# Recognition of a Halothiobacillus DUF2173 protein by a minibinder

A tryptophan sat at the heart of the binding site on the Halothiobacillus DUF2173 domain-containing protein, in a strand whose backbone was available for pairing. Nearby helices and loops offered aromatic and methionine side chains.

Target sequence: MIKQLKNIEGVLAVVVFSEGLNPEPMAVHGDMPIEEAKRLSRFANDYMRMLQGMVDQFAHFAPSTRWNPVDGWAVHGPMFSAYGWGNLACVVDNRKVNHNFIQEVRDAFVNM

Starting minibinder, 63 residues: MKITIYPPGAPEEPITIEEDEANPGEVIVSVPAEPLSPETRAQFRRAGRRIYEALRRLIRRFQ

Backbone model:
């Protein structure tokens, strides 16, 4: 499953991290120094919690089941993007992804 | 920079947060489904701006 995600074109690195107050990388695939993997793990863990709280707040103001709970997230930069689902996060080269990338990523997570 | 939040099951209608090109320092928050009151839009905008700014620093490392 981690190897399935790493095999998608454009994925530069995949981090599996422990959940909790002090997330730590449990596995790193690709060219990512351990210090960067620690930062990504903390970001992904804290970010998921922040997003879930935000979406819960949105649902309070405008109830809908279409956005809650949060399943996954992406942050798109100019050259690179980061994606997260559960306790996984990956970094992606925007120049190498195709329009099916999101579906391929979600298929990889579903088959885990 | 654009932030996407994927709801369960169907990714084709995500929540997005992106920079408002016409109003620097502000964000546009898009949610699926229904019209929002101006008060709710303002609440979403403020929350989205906080998330957007928190992530800019992290993303710079990959540029």
């Amino acid at each position: 499953m981690i190897k399935q995600l790493k095999n998608i074109e454009g994925v530069l690195a995949v981090v599996v991290f422990s959940e909790g107050l002090n997330p730590e990388p449990m596995a790193v695939h690709g060219d990512m120094p351990i210090e960067e993997a620690k930062r990504l793990s903390r970001f992904a863990n804290d970010y998921m919690r922040m997003l879930q709280g935000m979406v819960d707040q949105f649902a309070h103001f405008a109830p809908s089941t279409r956005w809650n709970p949060v399943d996954g997230w992406a942050v798109h930069g100019p050259m690179f993007s980061a994606y997260g689902w559960g306790n996984l996060a990956c970094v992606v080269d925007n120049r190498k992804v195709n329009h099916n990338f999101i579906q391929e990523v979600r298929d990889a997570f579903v088959n885990m | 920079m654009k932030i996407t939040i994927y709801p369960p099951g169907a990714p084709e209608e995500p929540i997005t947060i992106e920079e408002d090109e016409a109003n620097p320092g502000e964000v546009i928050v898009s949610v699926p489904a229904e019209p929002l009151s101006p008060e709710t839009r303002a609440q979403f905008r403020r929350a989205g701006r906080r998330i957007y700014e928190a992530l800019r620093r992290l993303i710079r490392r990959f540029q």

The binder's first strand paired with target residues D71 to H76, while its helix lay against target F43, Y47, M50, M54, F58 and F61. All structures and outcomes here were computed predictions about the interface, not measurements. Each round applied substitutions to the running best, and only improvements were carried forward.

## Round 1: A33E and R61N

A33E and R61N left the modelled interface essentially unchanged. In a binder loop, alanine had grazed target R66, whereas glutamate hydrogen-bonded to target S64 and rested against T65, without evident benefit. Binder helix position 61 had no lasting contact in either form.

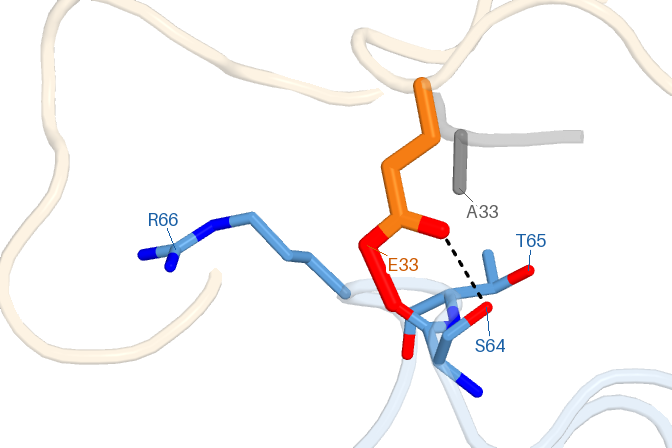
A33E is shown with the old side chain gray, the new one orange, and target S64, T65 and R66 blue. The close-ups each come from a single predicted structure, whose polar contacts are dashed; only those that persist from model to model count as bonds in the text.

## Round 2: R50K and L55G

With R50K and L55G, the modelled interface improved, giving a new running best. On the binder helix, lysine settled against target M50 and M54, where arginine had only brushed M54. Glycine surrendered most of leucine's packing with target F43, Y47 and V75. Reduced bulk may have let the helix sit more comfortably, although neither substitution could be credited separately.

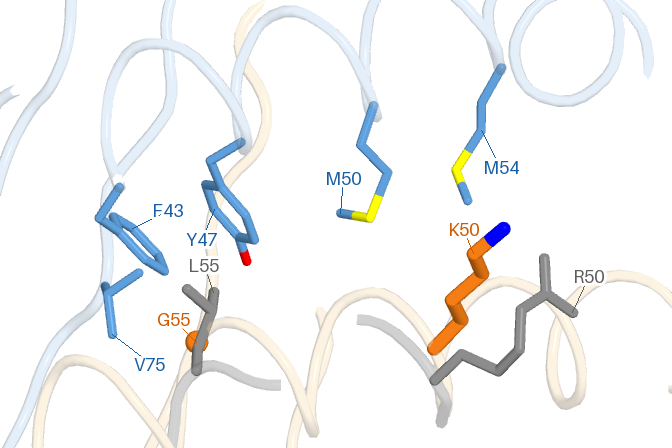
L55G and R50K appear with target F43, Y47, M50, M54 and V75.

## Round 3: T4S

T4S improved the modelled interface and was retained. This first-strand position kept its backbone hydrogen bond to target A74 but lost its hydrogen bond to H76. Elsewhere, binder Q43 gained a hydrogen bond to target H60, and binder A47 met target M54. Removing threonine's methyl group perhaps allowed a better overall fit.

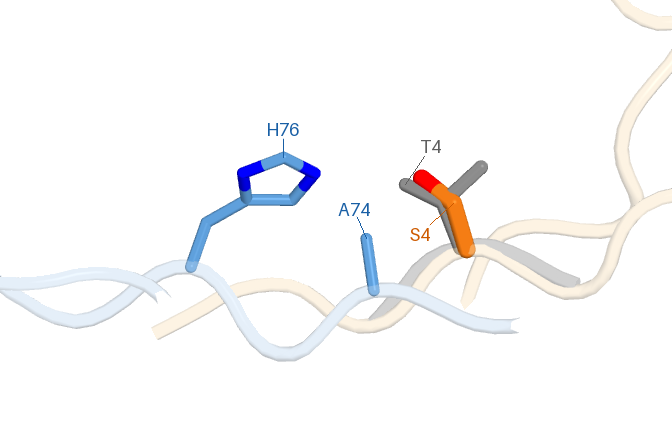
T4S is shown beside target A74 and H76.

## Round 4: F44L and Q63M

The modelled interface held steady under F44L and Q63M. On the binder helix, the smaller leucine kept target F61 but no longer reached Q57 or F58. At the binder's terminus, methionine lost glutamine's contact with target P78. These contacts seemed dispensable, or were offset by gains such as a hydrogen bond from binder T40 to target H60.

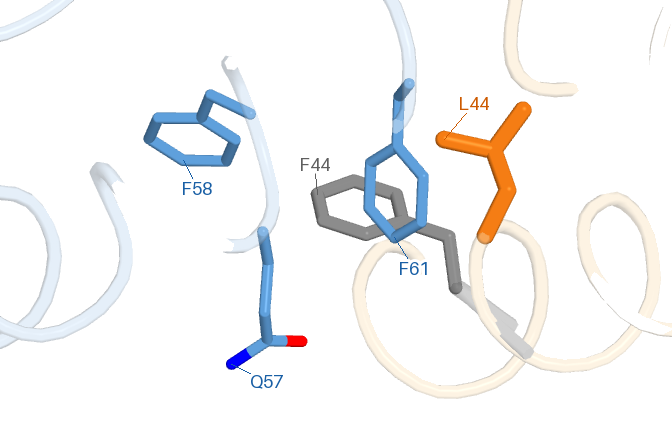
F44L appears with target Q57, F58 and F61.

## Round 5: E34V and L36F

After E34V and L36F, the modelled interface deteriorated. Binder loop position 34 never engaged the target steadily, while phenylalanine at 36 lost leucine's packing against target F61. The bond between binder Q43 and target H60 also disappeared. The ring may have fitted poorly, but its effect was not separated from the valine's.

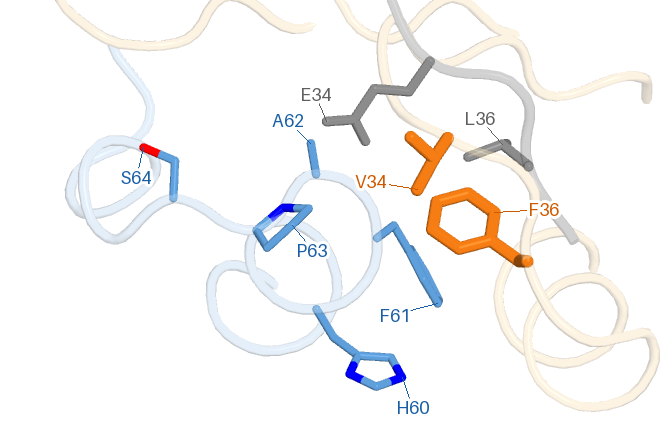
E34V and L36F are shown with target H60 through S64.

## Round 6: L36M and R41A

L36M and R41A made no appreciable difference to the modelled interface. Methionine, flexible and nonpolar, preserved the binder loop's contact with target F61. The helix arginine had only skimmed that ring, so alanine had little contact to lose.

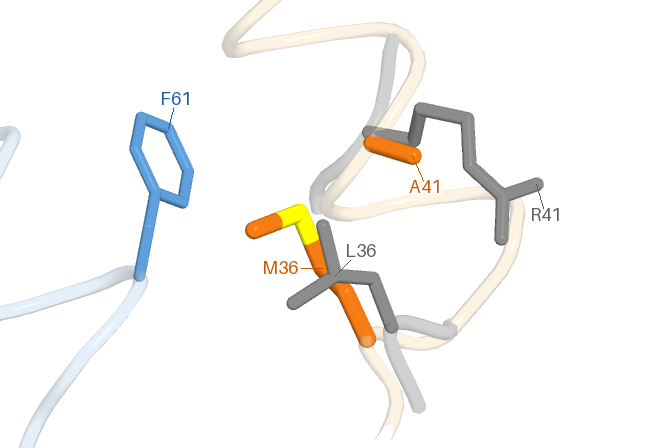
L36M and R41A appear with target F61.

## Round 7: Y6M and F62W

With Y6M and F62W, the modelled interface deteriorated. Methionine preserved the binder strand's backbone bonds and packing, and added target W85. Near the end of the binder helix, tryptophan kept target V91 but exchanged M32 and F80 for L40 and A82. Binder I15, V29 and V31 all lost target F61, suggesting a wider shift that either substitution could have caused.

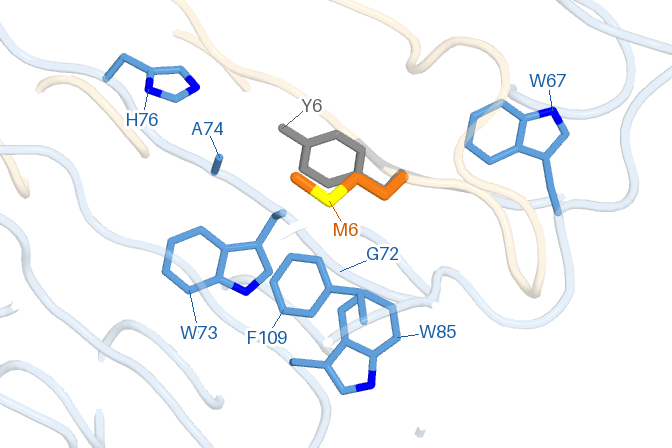
Y6M is shown among target residues including G72, W73, A74 and W85.

## Round 8: Q63M

Q63M alone left the modelled interface much as it was. The binder's last residue traded packing against target P78 for a glancing contact with F80. As in round 4, a more hydrophobic terminus offered no apparent advantage.

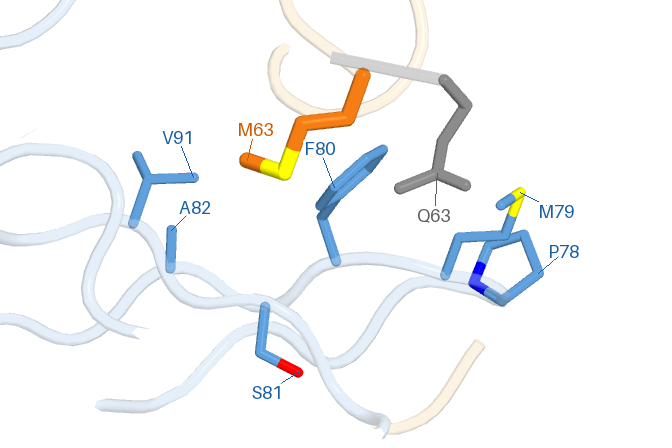
Q63M appears with target residues including P78 and F80.

## Round 9: A47G

The modelled interface neither improved nor deteriorated with A47G. Alanine on the binder helix had rested against target M54, whereas glycine only brushed M54 and Q57. The methyl group seemed to contribute little.

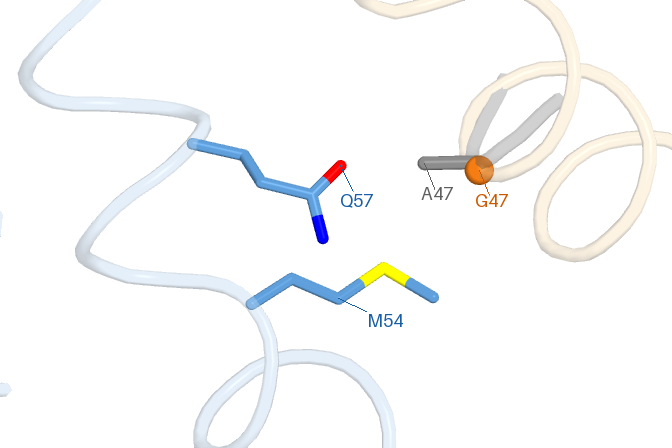
A47G is shown beside target M54 and Q57.

## Round 10: Y6S

Following Y6S, the modelled interface deteriorated. Serine maintained the binder strand's backbone bonds to target D71 and G72 but lost tyrosine's packing against W73 and A74. This isolated substitution suggested that the position needed a large side chain to cover the target strand, in addition to backbone pairing.

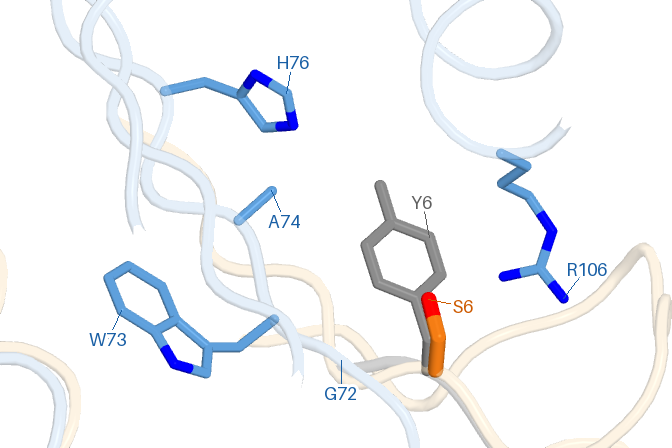
Y6S appears with target G72, W73, A74, H76 and R106.

## Round 11: I3M

Under I3M, the modelled interface stayed about level. Both side chains reached target V75 from the binder's first strand, although binder M1 lost its own contact there. The exact nonpolar shape appeared flexible.

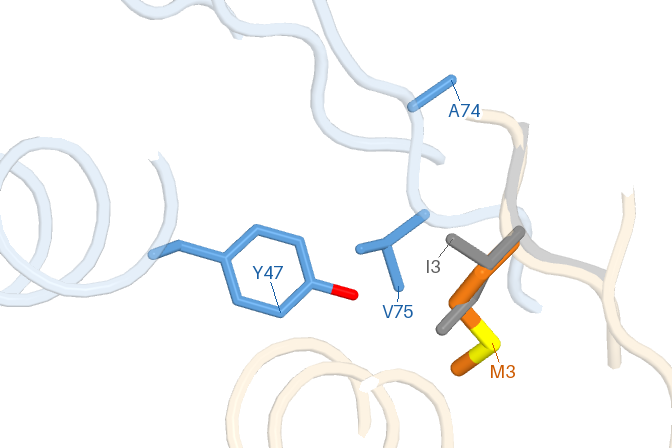
I3M is shown with target Y47, A74 and V75.

## Round 12: A54S

A54S brought no clear change to the modelled interface. Serine lay against target Y47 as alanine had, suggesting that this binder helix position could accommodate a small polar group.

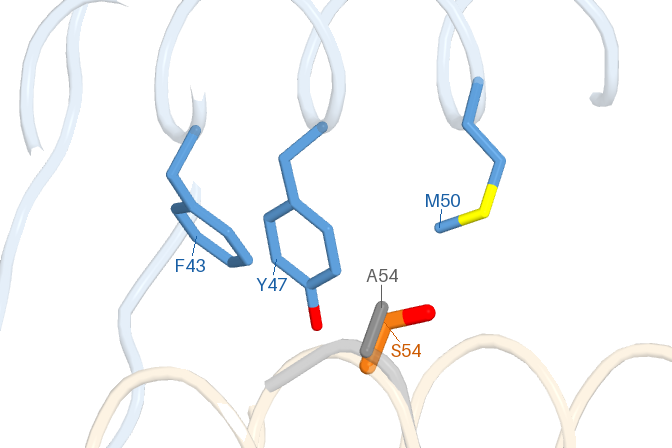
A54S appears with target F43, Y47 and M50.

## Round 13: F44R and L58Q

When F44R and L58Q entered the binder helix, the modelled interface deteriorated. Arginine kept target F61 but lost Q57 and F58, while glutamine kept target F43 but lost W73. Leucine at 44 had shed the same contacts harmlessly, so the likelier causes were the new positive charge, a polar amide against an aromatic patch, or both.

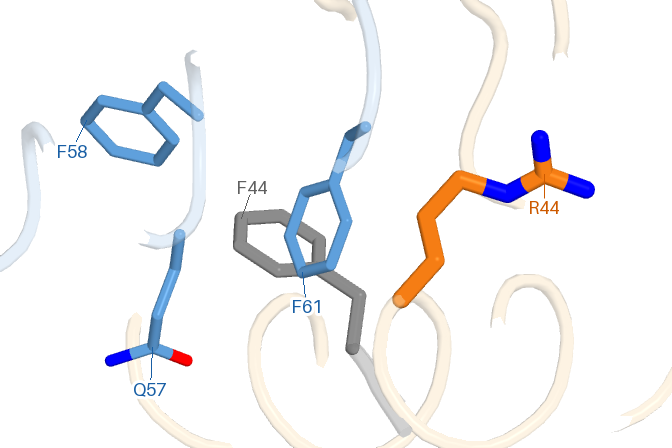
F44R is shown beside target Q57, F58 and F61.

## Round 14: S4T and K50R

S4T and K50R restored the starting residues at those positions, and the modelled interface deteriorated. The strand threonine recovered its hydrogen bond to target H76, while the helix arginine only grazed target M50 and M54, where lysine had packed. This agreed with rounds 2 and 3, without revealing each reversal's share.

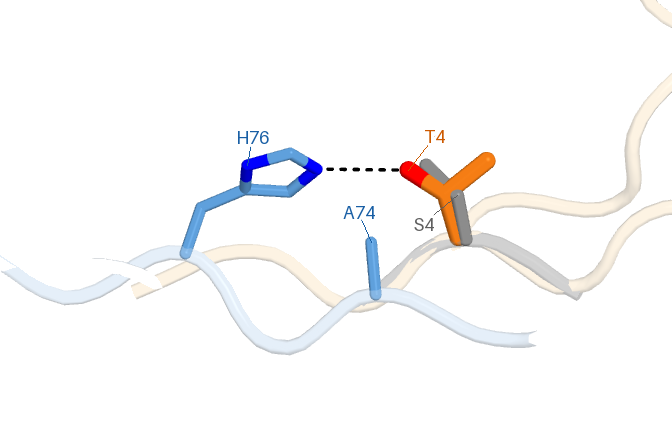
S4T appears with target A74 and H76.

## Round 15: I5F

I5F left the modelled interface comparable to that of the running best. From the binder's first strand, phenylalanine retained target L51, F58 and V70 and also reached M54, V55 and W73. The hydrophobic pocket accepted the ring, but losses nearby, including binder P7 against target T65, may have cancelled any gain.

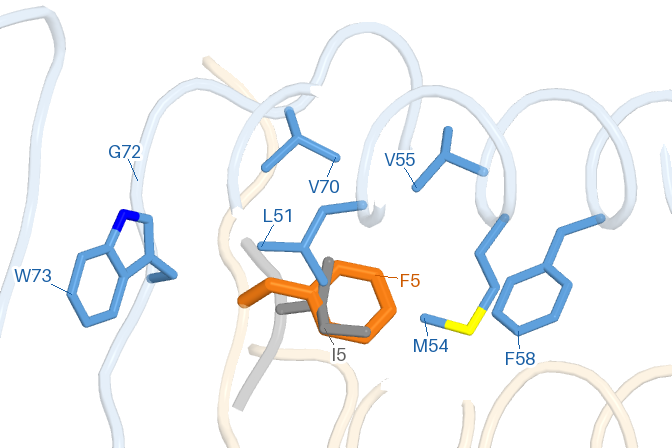
I5F is shown among target residues including L51, M54, V55, F58, V70 and W73.

## Round 16: I15F and F62N

On introduction of I15F and F62N, the modelled interface deteriorated. In the binder's second strand, phenylalanine kept target W67 but lost F58 and F61. On the binder helix, the smaller, polar asparagine gave up target M32, F80 and V91. Both substitutions removed hydrophobic packing, so either could have been responsible.

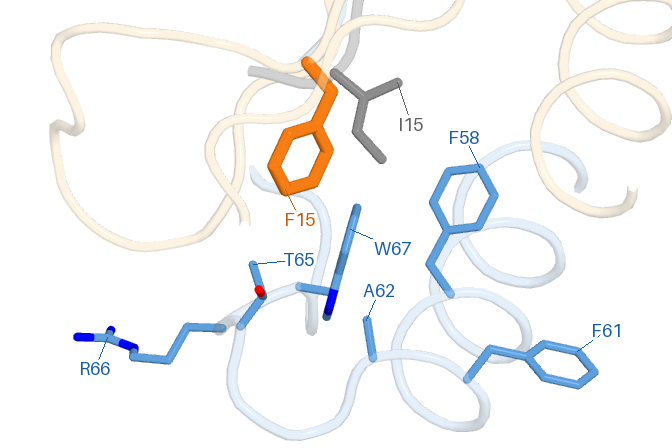
I15F appears with target residues including F58, F61 and W67.

## Round 17: I3V and P11I

With I3V and P11I, the modelled interface improved, and both joined the running best. Valine preserved the binder strand's contact with target V75, while isoleucine in the following loop only brushed target R106, where proline had packed. These contacts did not explain the gain, though removing proline may have freed the loop backbone.

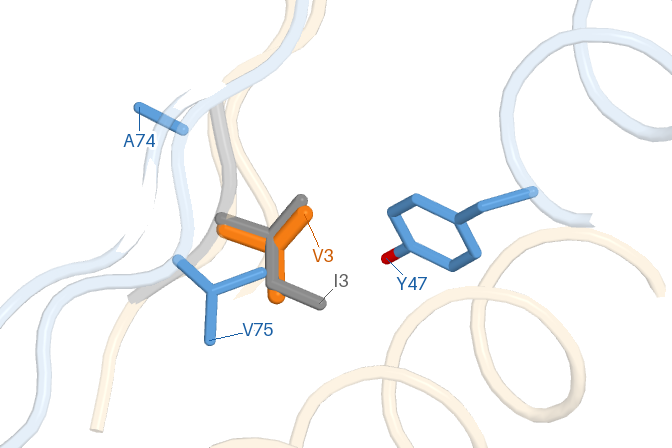
I3V is shown with target Y47, A74 and V75.

## Round 18: F44E

F44E improved the modelled interface and was carried forward. Glutamate kept target F61 and lost Q57 and F58, while its helix neighbour, binder Q43, hydrogen-bonded to target H60 and packed against F61. Leucine and arginine had made the same direct contact in earlier backgrounds, so the benefit may have come from negative charge or from the neighbour's repositioning.

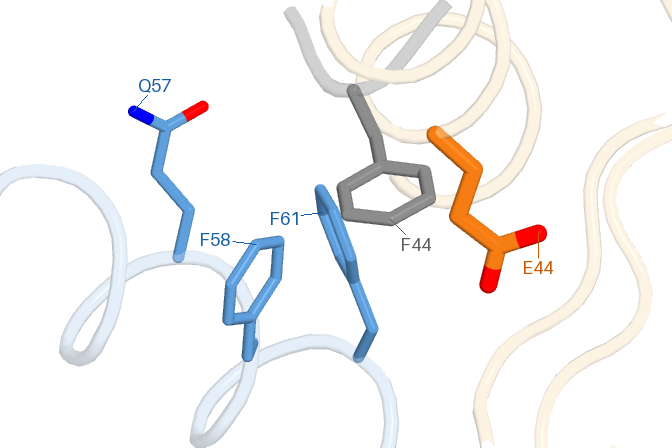
F44E appears beside target Q57, F58 and F61.

## Round 19: I5V and G9D

After I5V and G9D, the modelled interface deteriorated. The strand valine still met target L51, F58 and V70. In the binder loop, aspartate kept glycine's backbone hydrogen bond to target R106 but lost that to D71. Repulsion between the aspartates, reduced backbone freedom or looser filling of the pocket by valine could each have contributed.

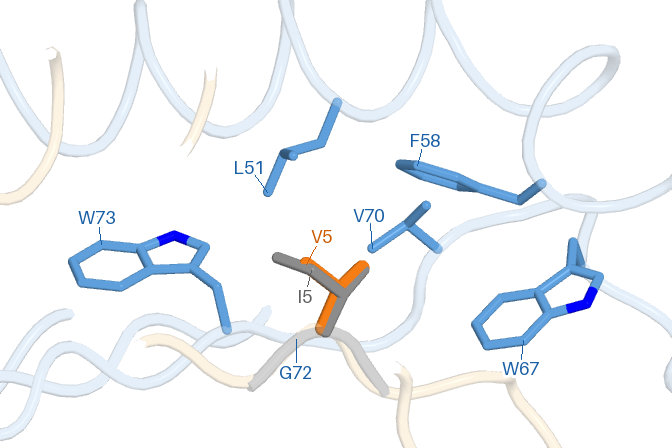
I5V is shown among target residues including L51, F58, V70 and W73.

## The final design

The best design came from round 18 and carried I3V, T4S, P11I, F44E, R50K and L55G. Its modelled interface was predicted with confidence and had improved greatly over the start.

Final sequence: MKVSIYPPGAIEEPITIEEDEANPGEVIVSVPAEPLSPETRAQERRAGRKIYEAGRRLIRRFQ

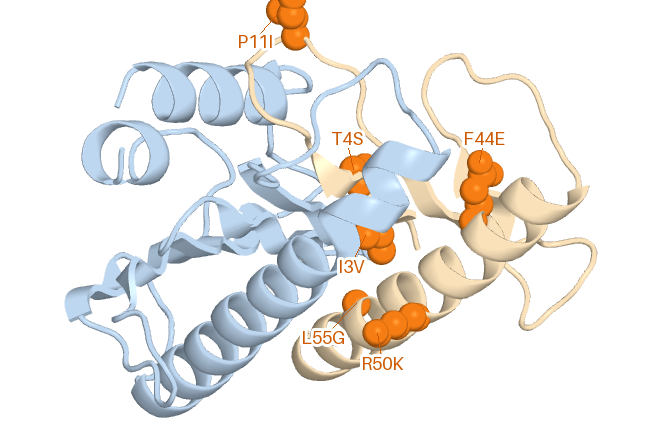
The final complex is shown with the target pale blue, the binder pale orange and side chains that differ from the start as orange spheres.

## What the target wanted from a binder

The predictions favored a paired strand flanked by hydrophobic packing. Binder K2, S4 and Y6 supplied backbone bonds to target H76, A74, G72 and D71. Along that binder strand, serine was preferred to threonine at 4, and a large side chain, tyrosine, suited 6 beside target W73. Nonpolar residues suited binder position 3, against target V75, and position 5, where isoleucine or phenylalanine met target L51, F58 and V70. The following binder loop, with glycine at 9, offered backbone hydrogen bonds to target D71, Q103 and R106.

On the binder helix, the favored design placed glutamate at 44 beside target F61, glutamine at 43 by target H60 and lysine at 50 against target M50, with small residues at binder positions 54 and 55. Binder I51, L58, I59 and F62 covered nonpolar surface that included target M54, F43, V75 and V91, while binder I15 met target F58 and W67.

The predictions argued most directly against shrinking binder Y6 to serine. Paired substitutions cautioned, less certainly, against polar residues at binder positions 58 and 62, arginine at 44 or 50, aspartate at 9 and phenylalanine at 15 or 36. An extra hydrogen bond or a larger side chain did not by itself improve the modelled interface.